Biochemist: The target is a Kazal-like domain-containing protein from Linum, with this sequence: MALGISLWVLHSKVEAGDICKGISKPDPESCPIYCLITDPVCGADGYTYWCGCVEAMCAETQVVRSGQC

The starting binder is an antibody Fv: VH: QVQLVQSGAEVKKPGSSVKVSCKASGGSFSEYASSWVRQAPGQGLEWMGGIILYYGTTNYAQKFQGRVTITADESTSTAYMELSSLRSEDTAVYYCARQSLVDDSDSSYPRESDVIWGQGTTVTVSS VL: QSALTQPASVSASPGQSITISCTGTSSGDLEDAKVSWYQQHPGKAPKLLIFDDSRRPSGVSHRFSGSKSGNTASLTISGLQAEDEADYYCSSLSPDPPPVFGTGTKVTVL

The predicted pose of the binder on its target:
Amino acid sequence: MALGISLWVLHSKVEAGDICKGISKPDPESCPIYCLITDPVCGADGYTYWCGCVEAMCAETQVVRSGQC
Amino acid sequence: QVQLVQSGAEVKKPGSSVKVSCKASGGSFSEYASSWVRQAPGQGLEWMGGIILYYGTTNYAQKFQGRVTITADESTSTAYMELSSLRSEDTAVYYCARQSLVDDSDSSYPRESDVIWGQGTTVTVSS
Amino acid sequence: QSALTQPASVSASPGQSITISCTGTSSGDLEDAKVSWYQQHPGKAPKLLIFDDSRRPSGVSHRFSGSKSGNTASLTISGLQAEDEADYYCSSLSPDPPPVFGTGTKVTVL
Repeated sequence: MALGISLWVLHSKVEAGDICKGISKPDPESCPIYCLITDPVCGADGYTYWCGCVEAMCAETQVVRSGQC
Repeated sequence: QVQLVQSGAEVKKPGSSVKVSCKASGGSFSEYASSWVRQAPGQGLEWMGGIILYYGTTNYAQKFQGRVTITADESTSTAYMELSSLRSEDTAVYYCARQSLVDDSDSSYPRESDVIWGQGTTVTVSS
Repeated sequence: QSALTQPASVSASPGQSITISCTGTSSGDLEDAKVSWYQQHPGKAPKLLIFDDSRRPSGVSHRFSGSKSGNTASLTISGLQAEDEADYYCSSLSPDPPPVFGTGTKVTVL
């Protein structure tokens, strides 16, 4: 298991087309996600996921861009 | 089981700064975000700011913009909040709260409420 | 930032039900937001009771329920028990920071 890469380093290099690159899909038991600080993303289903890529992954939709739909 | 341990109580003079630490221990998890909430004596909860650790993005409430700095050190699992130019109305209990994204499927608790709070740090600002 | 308006206190006898309101300062503040509710006992950190307006985290009693209609959110505590005596806060989350907390409600069990 190559786990030496900091999530913060991976995030700083994310391009628009790779918005969720390096973010692990949560276990279904962790869904739905609660957040205290938002990071909105737009899903392919047309819904805005306020808690970010992890919330969209809980809904099993791809993220099509950062920000609200 | 993961717990957040904050640094001890502080007594500060007006005009000085305070830096509160919040260390995660007792398990493994991938931290997504860290927030800081304070509560003055007899008052309600007040969100100060937070950091999305994955992106390194900070957000601060307007009231604290320019006086608060929130940072994190992944290698030590520690988040920090520094508040400068202290005044008497900054006397409060300061809480850290962290969002965890990783459900470690070993003997850990269910993760449906993956926000954990520290025990609070009392900061008293007086002459 | 405007705080969300809550009644300062609510009291009832054990076994009764109470409802705590949380109202946005401006029209529509809560209509497009996600509301959460927290319980706080004296000297303790807040504990999440409700998120996404009505969702209950694992381990939270079914006696707690949340709802939202228009610009008002509500927390209902049914079958009131002595340990429910605490302060309760709503909060609103919107796509834009910051999250906003309510003014808080002290619940007294008579």

Where do they meet?

Structural biologist: The modelled site centers on the target's loop from P32 to D39, with W50, V54 and E55 nearby. H: and L: mark the binder's heavy and light chains, each numbered sequentially; unprefixed residues are the target's. Every structure and binding verdict here comes from computation rather than experiment.

Biochemist: What happens with H:V102D and L:K34R?

Structural biologist: The pair is predicted to boost binding and becomes the parent sequence. In CDR-L1, arginine keeps lysine's packing on W50 and salt bridge to E55, and its flat, charged tip may suit both. In CDR-H3, H:D102 grazes D27, where valine had no steady contact. Neither edit can take sole credit.

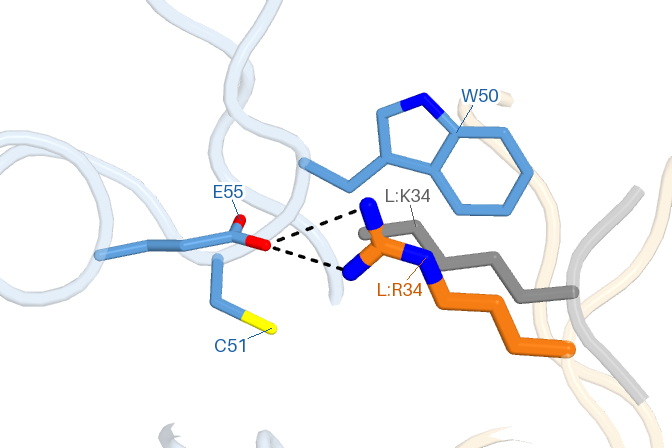
L:K34R beside W50, C51 and E55, with the old side chain gray, the new one orange and target residues blue. Dashes in these pictures mark polar contacts in a single prediction; the text follows the consensus of the predictions, so the two can differ.

Biochemist: What about H:E112K with H:D114E, both in CDR-H3?

Structural biologist: A predicted gain, so both join the parent sequence. H:K112 brushes S30, whereas the glutamate had no stable partner; H:114 has none before or after. Positive charge might suit the nearby acidic D27 and E29, but the contacts explain little.

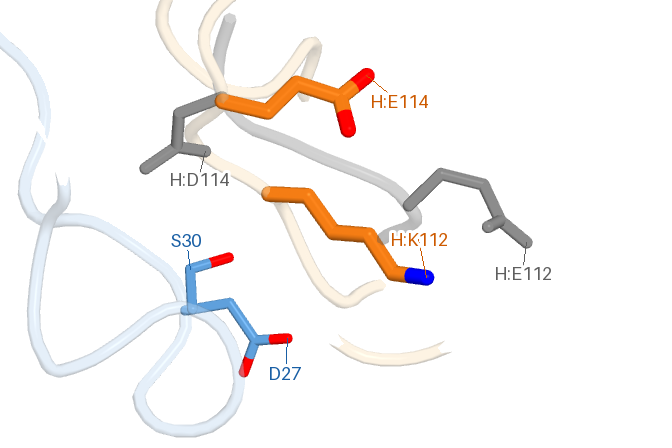
H:E112K and H:D114E with D27 and S30, the old binder laid onto the new pose.

Biochemist: And H:S35E with L:R34M?

Structural biologist: That candidate is computed to be strongly unfavorable, with no reliable pose. In the parent sequence, H:S35 of CDR-H1 rests against L36 and L:R34 pairs with E55. Putting charge beside a leucine or removing the salt bridge could each be costly.

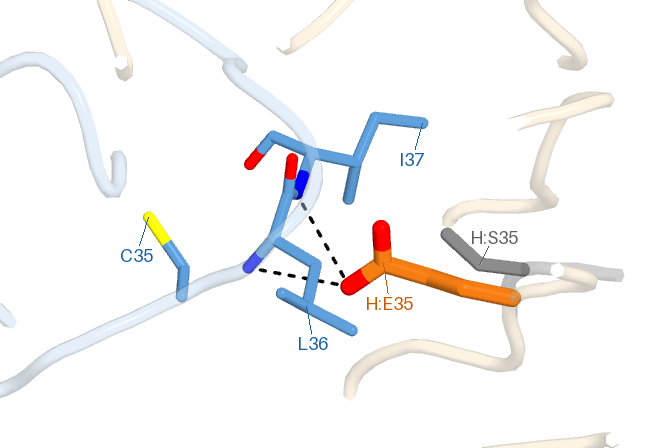
H:S35E with C35, L36 and I37.

Biochemist: Suppose H:S35Y comes with H:Q99L?

Structural biologist: Together they are predicted to diminish binding. Tyrosine reaches I37 as well as L36, and packing appears elsewhere. But H:Q99, in CDR-H3, hydrogen-bonds to the Y34 backbone and packs against C35, while leucine only skims I33 and Y34. Losing that polar anchor may outweigh the added packing, or tyrosine may crowd the site.

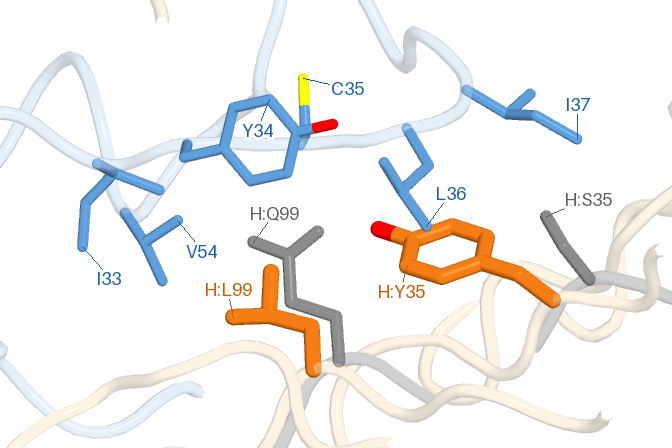
H:Q99L and H:S35Y with the I33 to I37 stretch and V54.

Biochemist: How does H:Y32R fare?

Structural biologist: Predicted binding is essentially unchanged, so the parent sequence stays. This CDR-H1 tyrosine packs against D39 and hydrogen-bonds to it and to the C51 backbone; arginine merely grazes G52. Those bonds seem dispensable.

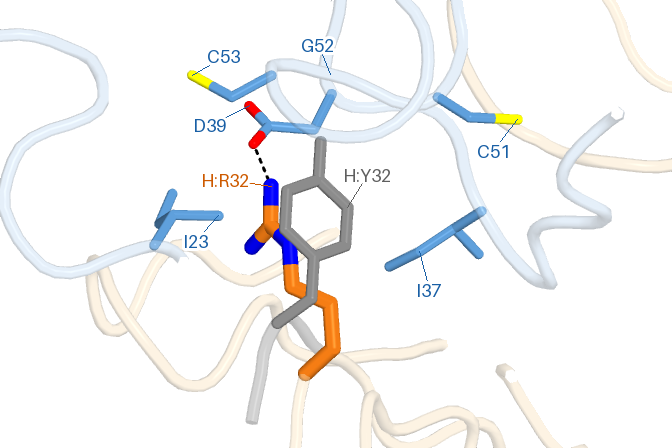
H:Y32R with I23, D39, C51 and G52.

Biochemist: What does L:R34V do?

Structural biologist: It brings a large predicted loss, and the model cannot place the complex confidently. Valine is too short and nonpolar to reproduce arginine's contacts with W50 and E55. Since this edit stands alone, it suggests the position needs reach and positive charge.

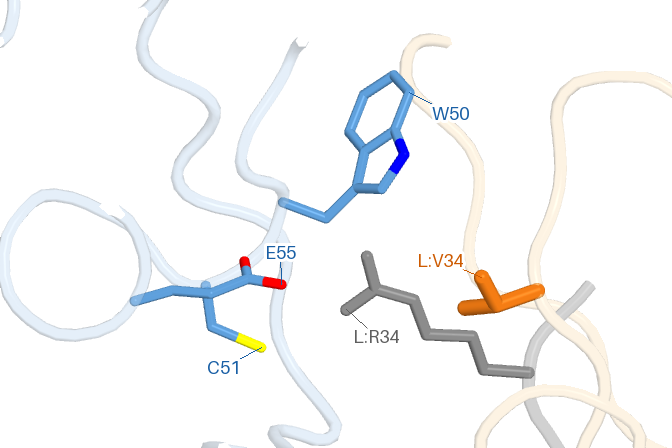
L:R34V with W50, C51 and E55.

Biochemist: Take H:L101V with L:P95Q.

Structural biologist: The combination is computed to be unfavorable. In CDR-H3, the shorter valine keeps V54 but loses I23. In CDR-L3, glutamine keeps W50 but loses proline's packing on Q68 and its backbone hydrogen bond to T38. Either reduced nonpolar reach or a looser loop could be responsible.

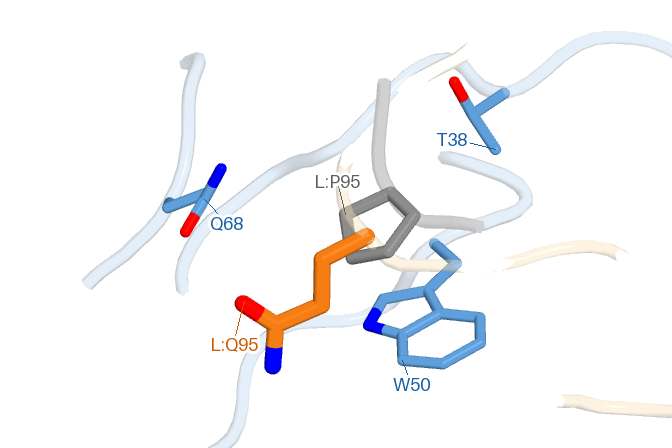
L:P95Q with T38, W50 and Q68.

Biochemist: And L:P99T, also in CDR-L3?

Structural biologist: That is predicted to diminish binding. Both residues make only glancing contact with L36, but the backbone bond from L:P95 to T38 disappears. The proline probably helps by holding the loop in shape.

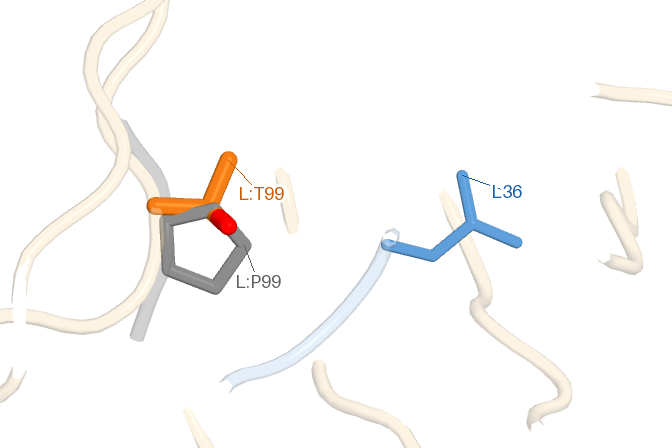
L:P99T beside L36.

Biochemist: What comes of H:S113D with L:D96T?

Structural biologist: A large predicted loss, without a dependable pose. H:S113 in CDR-H3 lightly touches S30 and I33, and L:D96 in CDR-L3 lightly touches T38 and Q68. Such faint contacts don't explain the drop, though adding negative charge near the target's acidic stretch might contribute.

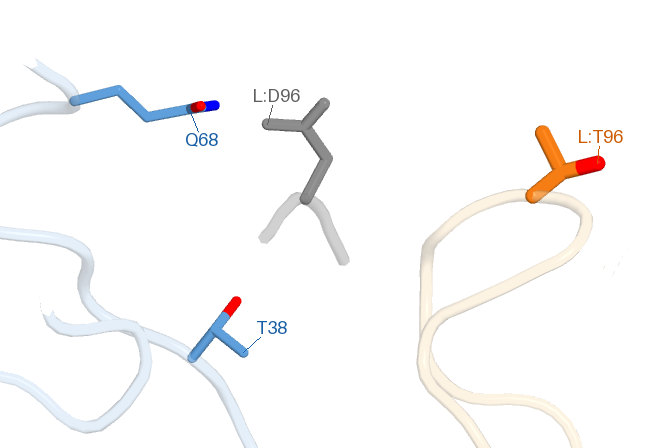
L:D96T with T38 and Q68, the variant laid onto the earlier design's pose.

Biochemist: What about the framework edit L:F51E?

Structural biologist: It is predicted to diminish binding sharply. Phenylalanine lies against P32 and Y34, while glutamate retains only Y34. That ring-rich surface presumably prefers an aromatic partner to a charge that must shed water.

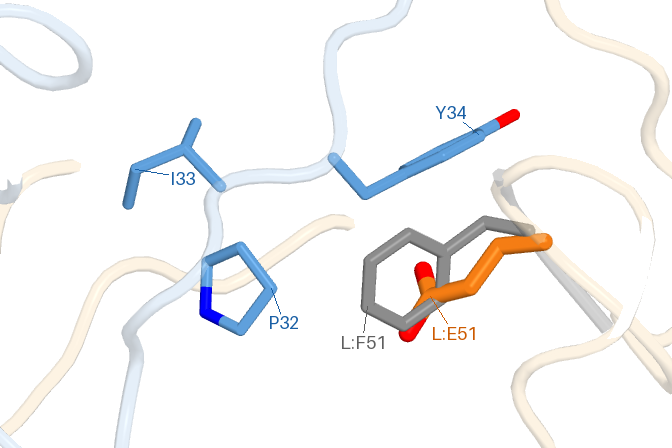
L:F51E with P32, I33 and Y34.

Biochemist: How about H:R111K with L:R34M?

Structural biologist: This is computed to be highly unfavorable, and the pose is uncertain. H:R111 in CDR-H3 hydrogen-bonds to D27 and S30 through its backbone, which lysine could in principle preserve. Methionine cannot form the salt bridge to E55, making it the likelier cause, although it never appears alone.

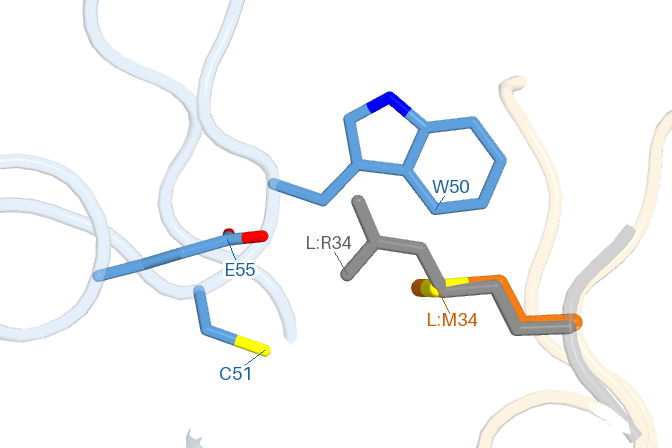
L:R34M with W50, C51 and E55, the variant laid onto the earlier design's pose.

Biochemist: And H:S30T in CDR-H1?

Structural biologist: Predicted binding holds level, and the edit is not kept. Neither residue touches the target steadily, so the extra methyl group probably has little to act on.

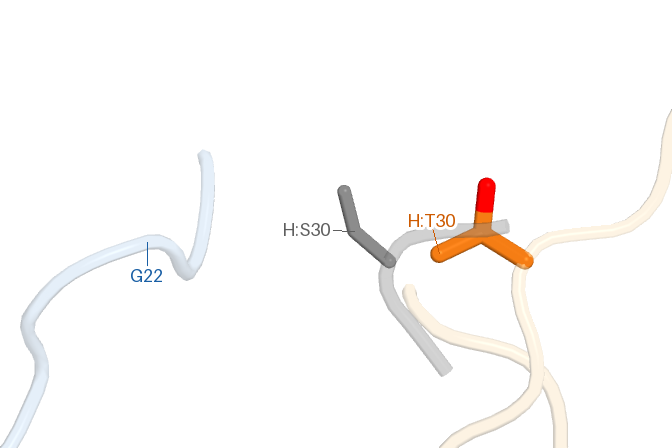
H:S30T near G22.

Biochemist: What does H:Q99N do?

Structural biologist: It is computed to be neutral, leaving the parent sequence in place. Asparagine keeps the C35 packing and Y34 backbone bond, and adds a bond to the L36 backbone. Elsewhere, packing is gained on P26, I33 and Y34 and lost on D39. Either amide seems able to serve this stretch of backbone.

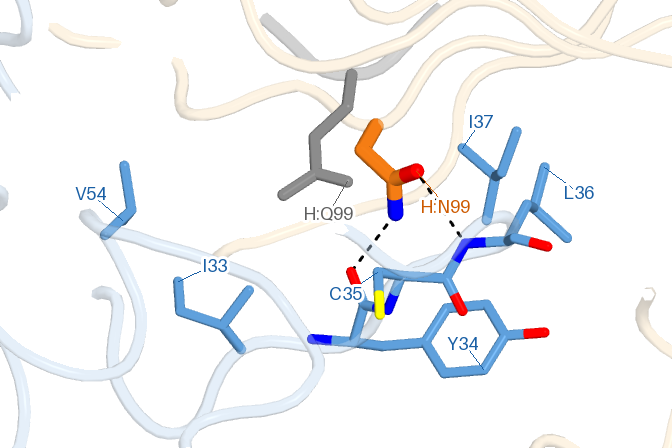
H:Q99N with the I33 to I37 stretch and V54.

Biochemist: Consider H:Y55E with L:F51Q.

Structural biologist: The result is a predicted loss. H:Y55 in CDR-H2 packs on D39 and hydrogen-bonds to the I19 backbone; glutamate gives up both and brings like charge close to D39. L:Q51 keeps Y34 but trades packing on P32 for a bond to its backbone. Repulsion and lost aromatic surface are both plausible causes.

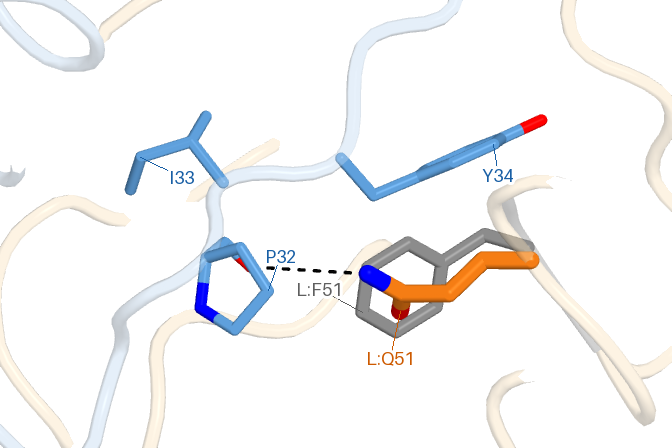
L:F51Q with P32, I33 and Y34.

Biochemist: What about H:S100V in CDR-H3?

Structural biologist: It is predicted to boost binding and enters the parent sequence. Neither residue has a steady target contact, but H:L101 gains packing on S24 and P26, and H:S113 on I33. Meanwhile H:Y55 leaves D39, and H:Q99 loses its Y34 backbone bond. Branched valine may steady the loop in a better-fitting shape.

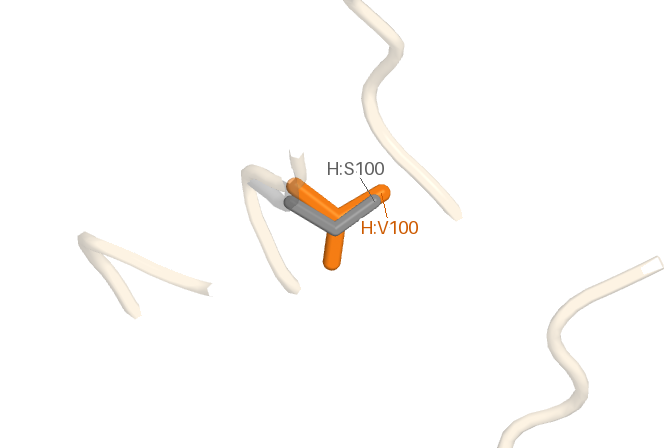
H:S100V, with no target residue close enough to draw.

Biochemist: And H:T57R with L:L93M?

Structural biologist: That pair is computed to be unfavorable. In CDR-H2, arginine forms a salt bridge to D39 where threonine had no steady contact, and in CDR-L3 methionine adds C35 to leucine's T38 packing. Other contacts appear too, but H:S113 loses I33 and H:W117 loses L36. Those losses may matter, though the contacts give no clear explanation.

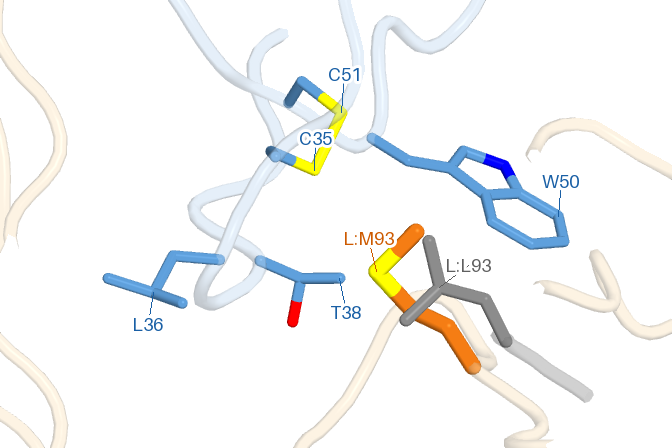
L:L93M with C35, L36, T38 and W50.

Biochemist: Which design is best overall?

Structural biologist: The one carrying H:S100V, H:V102D, H:E112K, H:D114E and L:K34R. It shows a large predicted gain over the start, with moderate confidence in the modelled interface. Its sequence is: VH: QVQLVQSGAEVKKPGSSVKVSCKASGGSFSEYASSWVRQAPGQGLEWMGGIILYYGTTNYAQKFQGRVTITADESTSTAYMELSSLRSEDTAVYYCARQVLDDDSDSSYPRKSEVIWGQGTTVTVSS VL: QSALTQPASVSASPGQSITISCTGTSSGDLEDARVSWYQQHPGKAPKLLIFDDSRRPSGVSHRFSGSKSGNTASLTISGLQAEDEADYYCSSLSPDPPPVFGTGTKVTVL

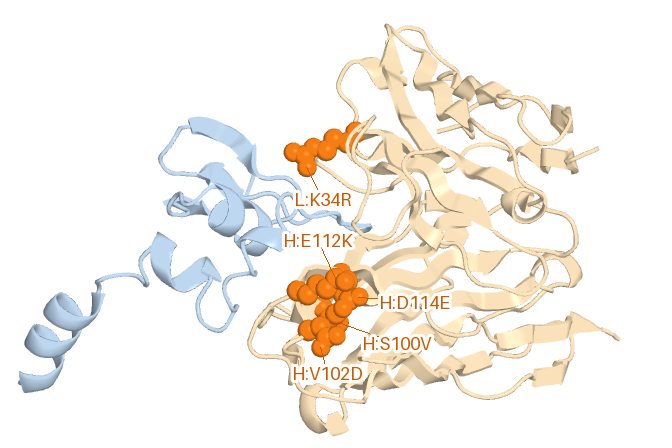
The final complex, target pale blue and binder pale orange, with side chains that differ from the start as orange spheres.

Biochemist: So what does this target want from a binder?

Structural biologist: The predictions favor a long, positive side chain at L:34, against W50 and E55, and an aromatic at L:51, covering P32 and Y34. They favor an amide at H:99 for the backbone around L36, and prolines in CDR-L3, particularly L:P99, which appears to support the bond from L:P95 to T38. Valine at H:100 seems to help H:L101 pack against S24 and P26, alongside V54. In the model, H:W47 and H:I52 also cover I37, and H:R111 meets D27 backbone to backbone.

The predictions argue against a short nonpolar residue at L:34 or an acid at L:51. More tentatively, since these edits came in pairs, avoid bulk or charge at H:35 and negative charge facing D39. H:30 and H:32 tolerate the edits tried, and an added salt bridge does not guarantee a predicted gain.